# Minibinder mutants against a CheW-like domain-containing protein

The target is a CheW-like domain-containing protein from Endozoicomonas.

Target sequence: MAGSSEQAESGSLKSRLIPMQQKPLLLPASCIADVVDYSRPSGGNMENRWYLGEIEWRGQTIPLISFERINGGRFADFSATARIAVMHSVTGNEQLPFYGIVIQGIPQEMEVLAGDIRPMPETESTTGAAETSRVIVREIPAAIPDLSQLEQKLVELEGQY

Starting binder: VSKEIERRYRELKAELSFMLAFAYGARAEKGPGYPEAGRRYESLRERLRRLDAAWERIKRAAQ

Modelled complex:
């Protein structure tokens, strides 16, 4: 495997396959702080449709977003399986330690090696606006999200207050 | 553009994207106190940027 001489290629990486309205997301397990039942967000400014408002989580108010809308798609009506993945924020903005993403069920635990990942076929490989790649992991089509882009959009929105 | 070159680009992009996500997760879990995770993340971001730039040059040359 070319370019893999760094210490990062040992063993499997603990991942989550997160159900979404379209393709599931493939993420490191460490990015997810909690998964909670969906609760209706409050507040929010309507000019950014991907920003759904805010929810209460463990005594904190955190923003709730639609990944699908940031990614350039539609966000359909919520289902009975809707949940919230509470994500760690890593941009270093102390005002944004966590944020929520609406998801469509319970994330599946999966230990993944880099060799388990193949690119999506060319006819299906067009990525959404907030994805870095579309892949097949153990025969499951998935998208790898660009988490820094999600956090940057939240930081930019906060600056507008 | 050669189909072989495009296939190589897609394979490398998928691999780098996966590695970048996990370097990002290491930063999320450990925070700024783990500078090695931050250096790995930034190195992978730059490799992905260079890969995309190289691909765009190849596509333009084929026009």
């Amino acid at each position: 495997m070319a370019g893999s001489s760094e210490q990062a290629e040992s063993g499997s990486l603990k991942s989550r396959l997160i159900p979404m309205q379209q393709k599931p997301l493939l993420l490191p397990a460490s990015c997810i702080a909690d998964v909670v039942d969906y609760s209706r967000p409050s507040g929010g400014n309507m000019e950014n449709r991907w920003y759904l408002g805010e929810i209460e989580w463990r005594g904190q108010t955190i923003p709730l977003i639609s990944f699908e809308r940031i990614n350039g798609g539609r966000f359909a009506d919520f289902s009975a399986t809707a949940r919230i993945a509470v994500m760690h924020s890593v941009t270093g903005n102390e005002q944004l330690p966590f944020y929520g993403i609406v998801i469509q069920g319970i994330p599946q635990e999966m230990e993944v090696l880099a060799g388990d990942i193949r690119p999506m076929p060319e006819t299906e490989s067009t990525t959404g606006a907030a994805e870095t790649s579309r892949v097949i992991v153990r025969e499951i089509p998935a998208a790898i999200p660009d988490l820094s882009q999600l956090e940057q959009k939240l930081v930019e929105l906060e600056g507008q207050y | 553009v050669s189909k072989e070159i495009e296939r190589r680009y897609r394979e490398l992009k998928a691999e780098l994207s996966f590695m970048l996500a996990f370097a990002y997760g290491a930063r999320a879990e450990k925070g700024p106190g783990y500078p090695e995770a931050g250096r790995r993340y930034e190195s992978l971001r730059e490799r992905l940027r260079r890969l995309d730039a190289a691909w765009e040059r190849i596509k333009r040359a084929a026009q």

All structures and outcomes here come from computer prediction, not from laboratory measurement.

Mutant 1. Phe18 to Tyr, Phe22 to Tyr, Ala28 to Asn and Arg47 to Glu together reduce predicted binding relative to the parent, the best design so far. In the parent's first helix, Phe18 lies against target Leu13, Leu26, Val112, Leu113, Ala114 and Ile117, and Phe22 also meets Leu13. The mutant cannot be placed reliably, and no single mutation can be blamed.

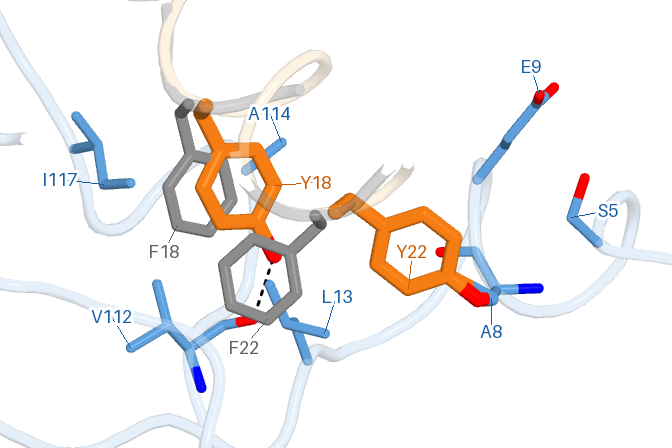
Phe18 to Tyr and Phe22 to Tyr near target Leu13, Val112 and Ile117, with old side chains gray, new ones orange and target residues blue. Throughout, dashed lines are the polar contacts of just the one model drawn; the text goes by what most predictions agree on, which may be fewer bonds.

Mutant 2. Arg10 to Asn, Glu11 to Pro, Phe22 to Leu and Ala26 to Glu give a predicted loss. The parent's Arg10 and Glu11 both rest on target Pro119, and Arg10 hydrogen-bonds to target Ser125. The mutant's position is uncertain; a helix-breaking proline may contribute.

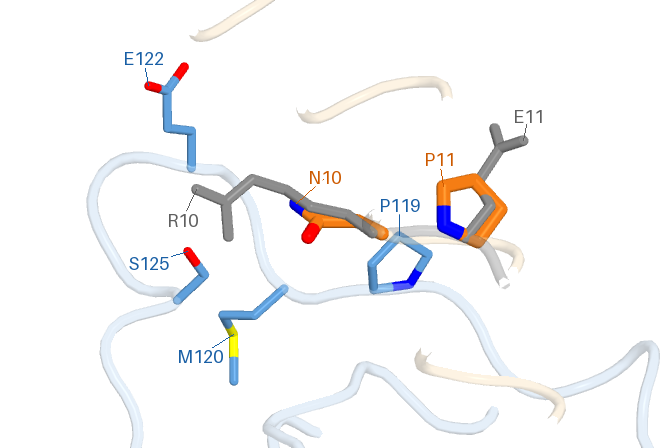
Arg10 to Asn and Glu11 to Pro, overlaid on the parent's pose, near target Pro119, Glu122 and Ser125.

Mutant 3. Gly25 to Asp is predicted to diminish binding. The glycine backbone hydrogen-bonds to target Ser30, whereas the mutant has no dependable binding mode. Aspartate may be hard to accommodate with this parent's neighboring side chains and orientation.

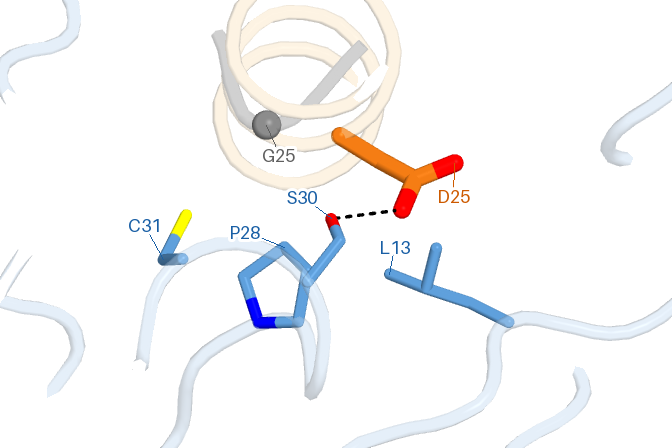
Gly25 to Asp near target Leu13, Pro28, Ser30 and Cys31.

Mutant 4. With Glu15 to Gln, Ser17 to Pro and Arg47 to Val, predicted binding is reduced. Of the replaced residues, only Ser17 steadily engages the target, hydrogen-bonding to Thr132. Proline removes that hydroxyl and could kink the helix, which may explain why no clear pose emerges.

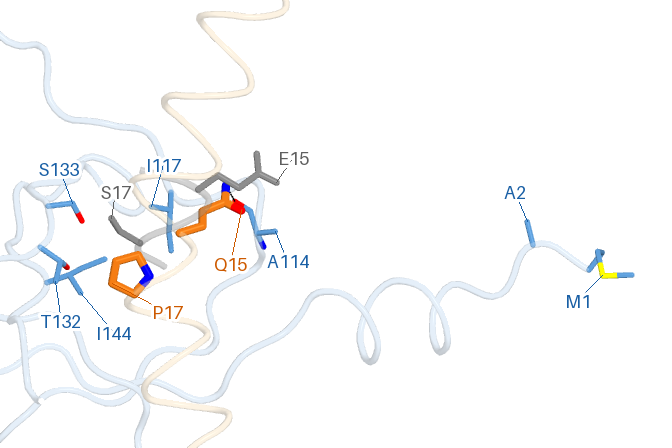
Ser17 to Pro and Glu15 to Gln near target Ile117, Thr132 and Ser133.

Mutant 5. Ser17 to Asn brings a predicted loss, and the complex is poorly defined. Asparagine can form hydrogen bonds too, but its longer amide may not reproduce serine's fit against target Thr132.

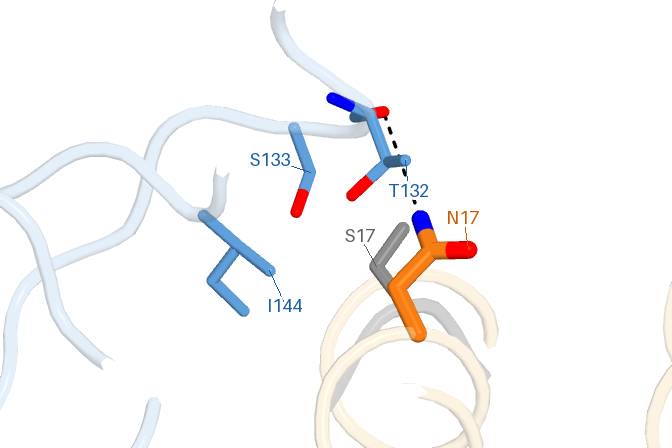
Ser17 to Asn near target Thr132, Ser133 and Ile144.

Mutant 6. Arg27 to Met is predicted to boost binding greatly. Arginine only grazes Val90 in a target loop, while methionine packs against it. A flexible, uncharged side chain probably suits this nonpolar spot better. This mutant becomes the parent.

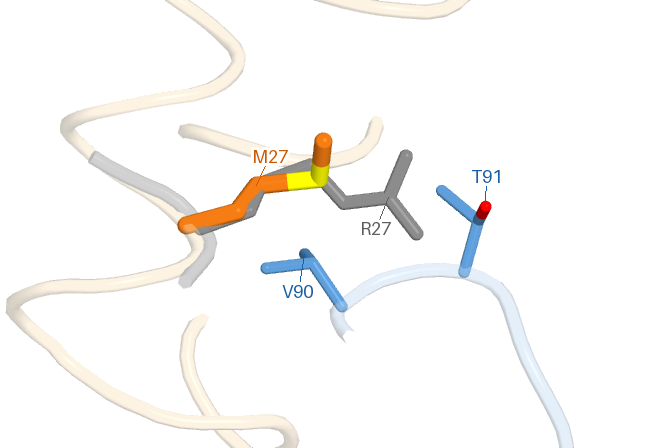
Arg27 to Met beside target Val90 and Thr91.

Mutant 7. Ala28 to His causes a large predicted loss. The alanine sits just off target Ser30, Cys31, His88 and Val90. The mutant finds no reliable placement, suggesting that the gap is too tight for a ring.

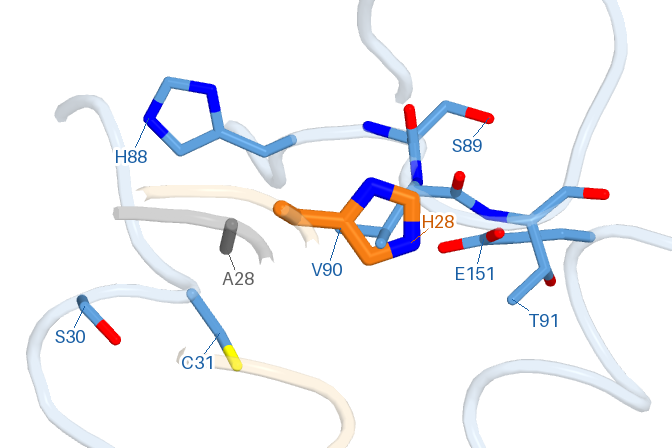
Ala28 to His, overlaid on the parent's pose, near target Ser30, Cys31, His88 and Val90.

Mutant 8. Glu6 to Arg, Ser17 to Asp and Ala21 to Arg sharply reduce predicted binding. The first removes a like-charge pairing with target Glu122, but the others put charges where the parent meets target Thr132, Ile144 and Pro28. Burying those charges could be costly, though the pose is too uncertain to tell.

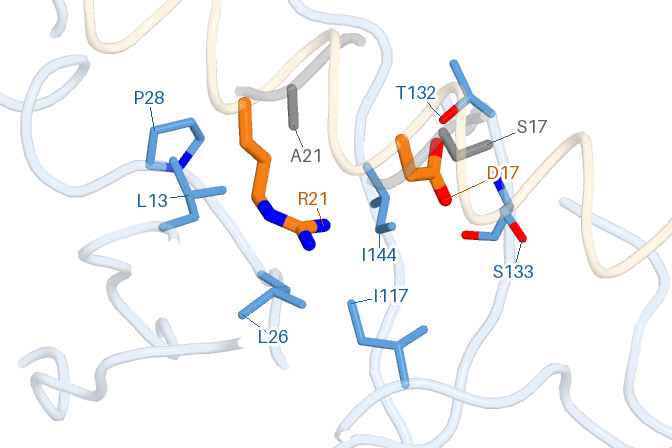
Ser17 to Asp and Ala21 to Arg, overlaid on the parent's pose, near target Pro28, Thr132 and Ile144.

Mutant 9. Ala21 to Tyr is predicted to diminish binding greatly. Alanine touches only target Pro28; tyrosine also reaches Leu13, Leu26, Leu27, Ile117 and Ile144 and hydrogen-bonds to Ser15. However, the binder shifts, and its Ser17 loses hold of target Thr132. The ring may be too bulky to seat well despite the added contacts.

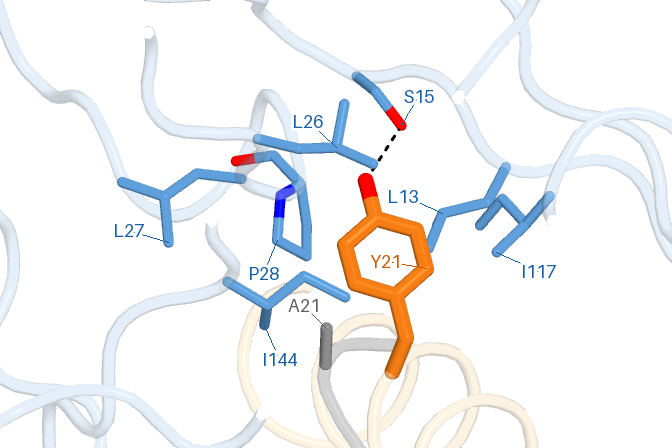
Ala21 to Tyr among target Leu13, Ser15, Leu26, Pro28 and Ile144.

Mutant 10. Glu11 to Asp, Ala28 to Gly and Glu29 to Leu produce a large predicted loss, with no settled pose. The parent's Glu11 rests on target Pro119, while Ala28 and Glu29 skim target Ser30. Aspartate and glycine both favor helices less than the residues they replace, which may matter here.

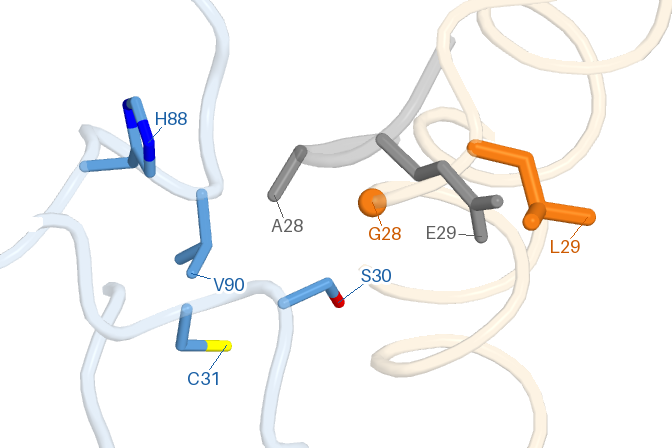
Ala28 to Gly and Glu29 to Leu near target Ser30, Cys31, His88 and Val90.

Mutant 11. After Arg8 to Glu, Gly25 to Ala and Met27 to Arg, predicted binding is much reduced and the binder's placement is unclear. Giving up methionine's contact with target Val90 undoes the mutation of mutant 6 and probably contributes, although the other two may also matter.

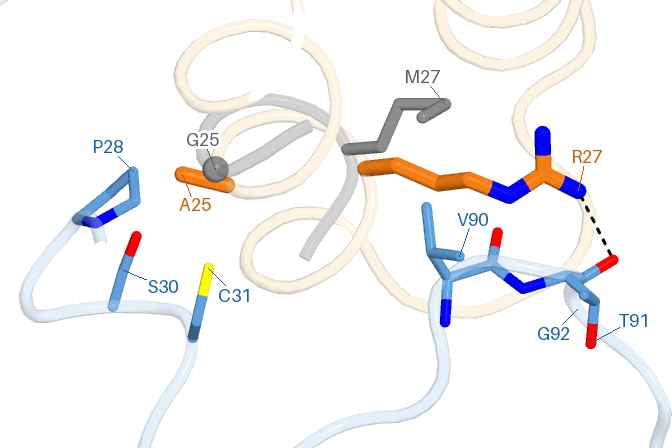
Gly25 to Ala and Met27 to Arg near target Pro28, Ser30 and Val90.

Mutant 12. Gly25 to Ser, Ala28 to Leu, Glu29 to Asn and Glu36 to Tyr are predicted to diminish binding severely. The first three face target Ser30, while Glu36, in the second helix, has no steady partner. No trustworthy complex emerges; crowding at binder position 28 is one possible cause, as in mutant 7.

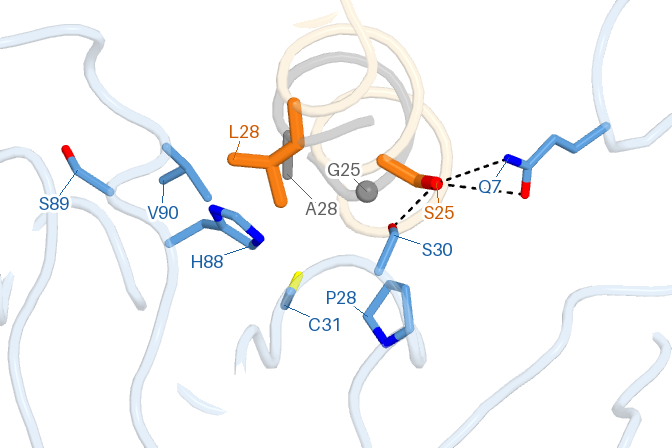
Ala28 to Leu and Gly25 to Ser near target Ser30, Cys31, His88 and Val90.

Mutant 13. Ala21 to Leu improves predicted binding. Leucine keeps the contact with target Pro28 and extends to the strand residues Leu26, Leu27 and Ile144. The binder shifts: its Ser17 trades hydrogen bonds with target Thr132 for bonding to Ser133, and its Tyr24 settles against target Leu27 and Pro28. Leucine seems to fill this hydrophobic site without tyrosine's excess bulk, and the mutant becomes the parent.

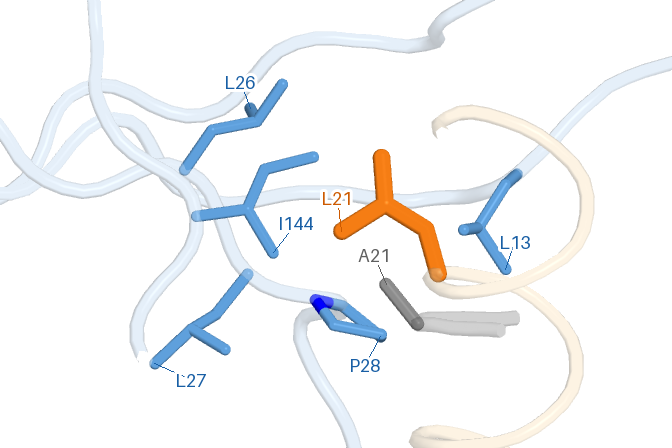
Ala21 to Leu among target Leu13, Leu26, Leu27, Pro28 and Ile144.

Mutant 14. Phe22 to Tyr, Tyr24 to Phe and Arg40 to Gly give a large predicted loss. Phe24 still lies against target Pro28 and Leu147 but lacks the hydroxyl that bonds to the backbone of Pro145 and Leu147. Binder Lys59 also loses its salt bridge to target Glu122. The missing hydroxyl is a plausible cause, but is not tested alone.

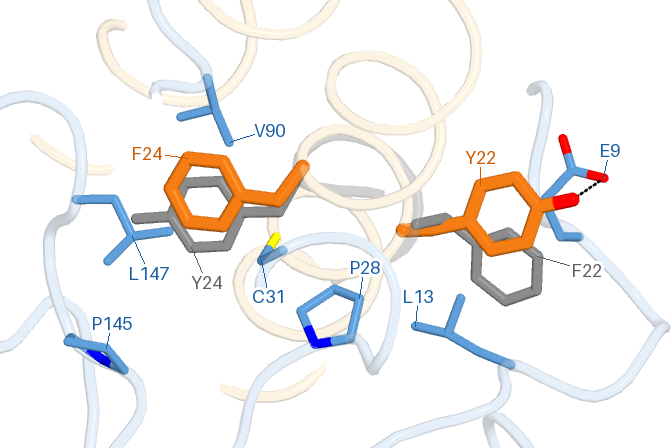
Tyr24 to Phe and Phe22 to Tyr near target Leu13, Pro28, Pro145 and Leu147.

Mutant 15. Arg45 to Lys, in the second helix, reduces predicted binding. Lysine keeps the salt bridge to target Asp146 and adds a hydrogen bond to Ser148, so the contacts do not explain the loss.

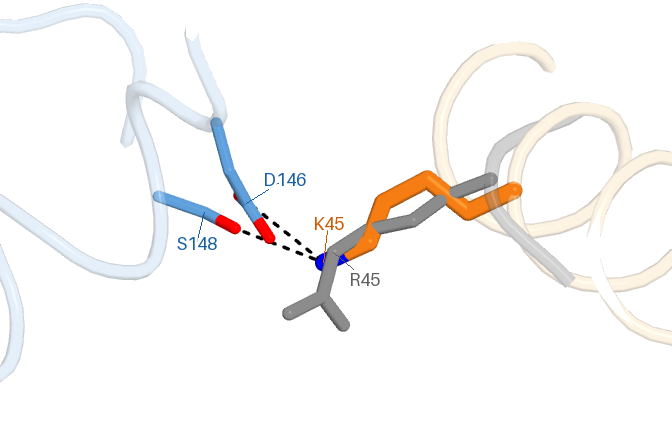
Arg45 to Lys beside target Asp146 and Ser148.

Mutant 16. Ala14 to Ser, Phe18 to Tyr and Phe22 to Ala yield a predicted gain. Ser14 hydrogen-bonds to the backbone of target Ile117. Tyr18 keeps the contacts with target Val112, Leu113, Ala114 and Ile117 and adds Leu13, which Ala22 now only brushes. The ring at 18 may partly stand in for the one removed at 22. All three mutations pass into the new parent.

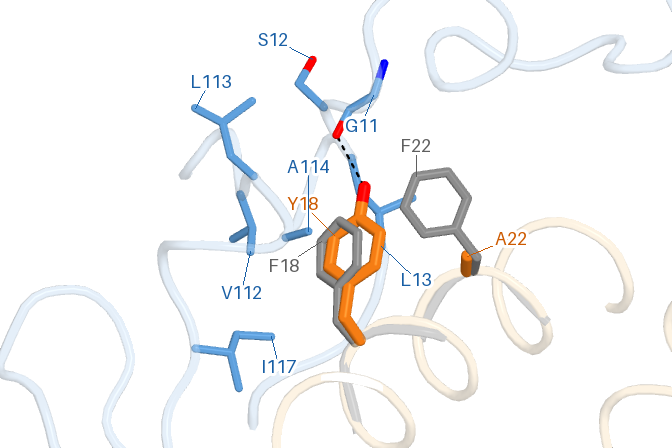
Phe18 to Tyr and Phe22 to Ala near target Leu13, Val112, Ala114 and Ile117.

Mutant 17. With Tyr9 to Phe, Tyr18 to Asp, Tyr24 to Asp and Glu56 to Gln, predicted binding is greatly reduced and no convincing pose remains. The parent's Tyr18 covers the nonpolar patch around target Val112, and its Tyr24 lies against target Leu27, Pro28, Ile144 and Leu147. Short, charged aspartates are probably poor substitutes at both sites.

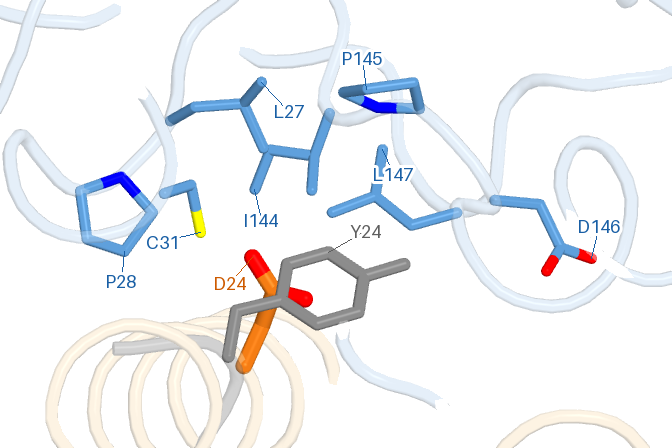
Tyr24 to Asp, overlaid on the parent's pose, near target Leu27, Pro28, Pro145 and Leu147.

Mutant 18. Ser14 to Gly, Ser17 to Leu, Ala22 to Gln and Gly25 to Asp are predicted to boost binding, and all are kept. Gly14 gives up the hydrogen bond to target Ile117, and Gln22 barely reaches target Leu13. Leu17 exchanges serine's hydrogen bond for packing against target Ile117, Ser133 and Ile144. Asp25 retains the backbone bond to target Ser30, adds a side-chain bond to it, and touches Leu13 and Pro28. The same mutation gives a predicted loss in mutant 3, so the shifted pose or altered neighbors may now make room for it.

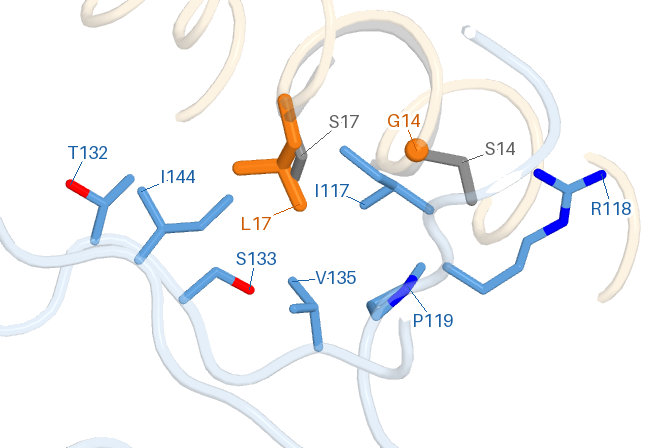
Ser17 to Leu and Ser14 to Gly near target Ile117, Pro119, Ser133 and Ile144.

Mutant 18 is the best design overall, with a confidently modelled interface and much better predicted binding than the starting binder.

Final binder: VSKEIERRYRELKGELLYMLLQAYDAMAEKGPGYPEAGRRYESLRERLRRLDAAWERIKRAAQ

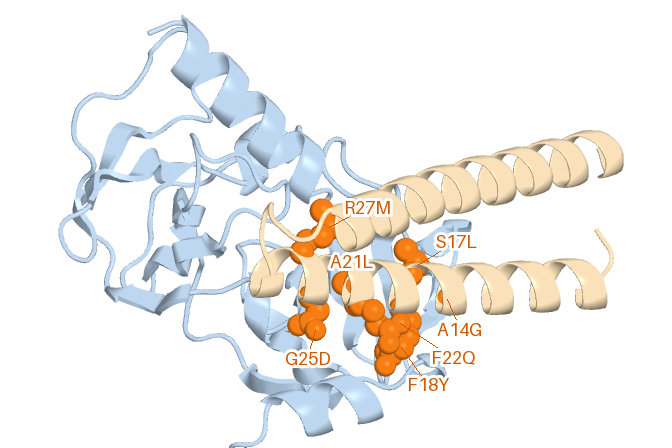
The final complex, with the target pale blue, the binder pale orange and side chains that differ from the start as orange spheres.

For this target, the predictions favor a helix that lays nonpolar side chains across the strands bearing Leu13, Leu26, Pro28, Ile117 and Ile144. On the binder, the clearest preferences, each tested alone, are leucine at 21 and methionine at 27, the latter against target Val90. The best design also has leucine at 17, an aromatic ring at 18, and tyrosine at 24, whose hydroxyl reaches the target backbone. Its second helix supplies salt bridges from Arg45 to target Asp146 and from Lys59 to target Glu122.

The predictions disfavor tyrosine at binder position 21, histidine in place of the small Ala28, lysine at 45 and, in the starting design, asparagine at 17. Prolines in the first helix and aspartates at 18 and 24 also look unwise, though they appear only in combinations. Aspartate at 25 can bond to target Ser30, but its predicted value depends on the surrounding design.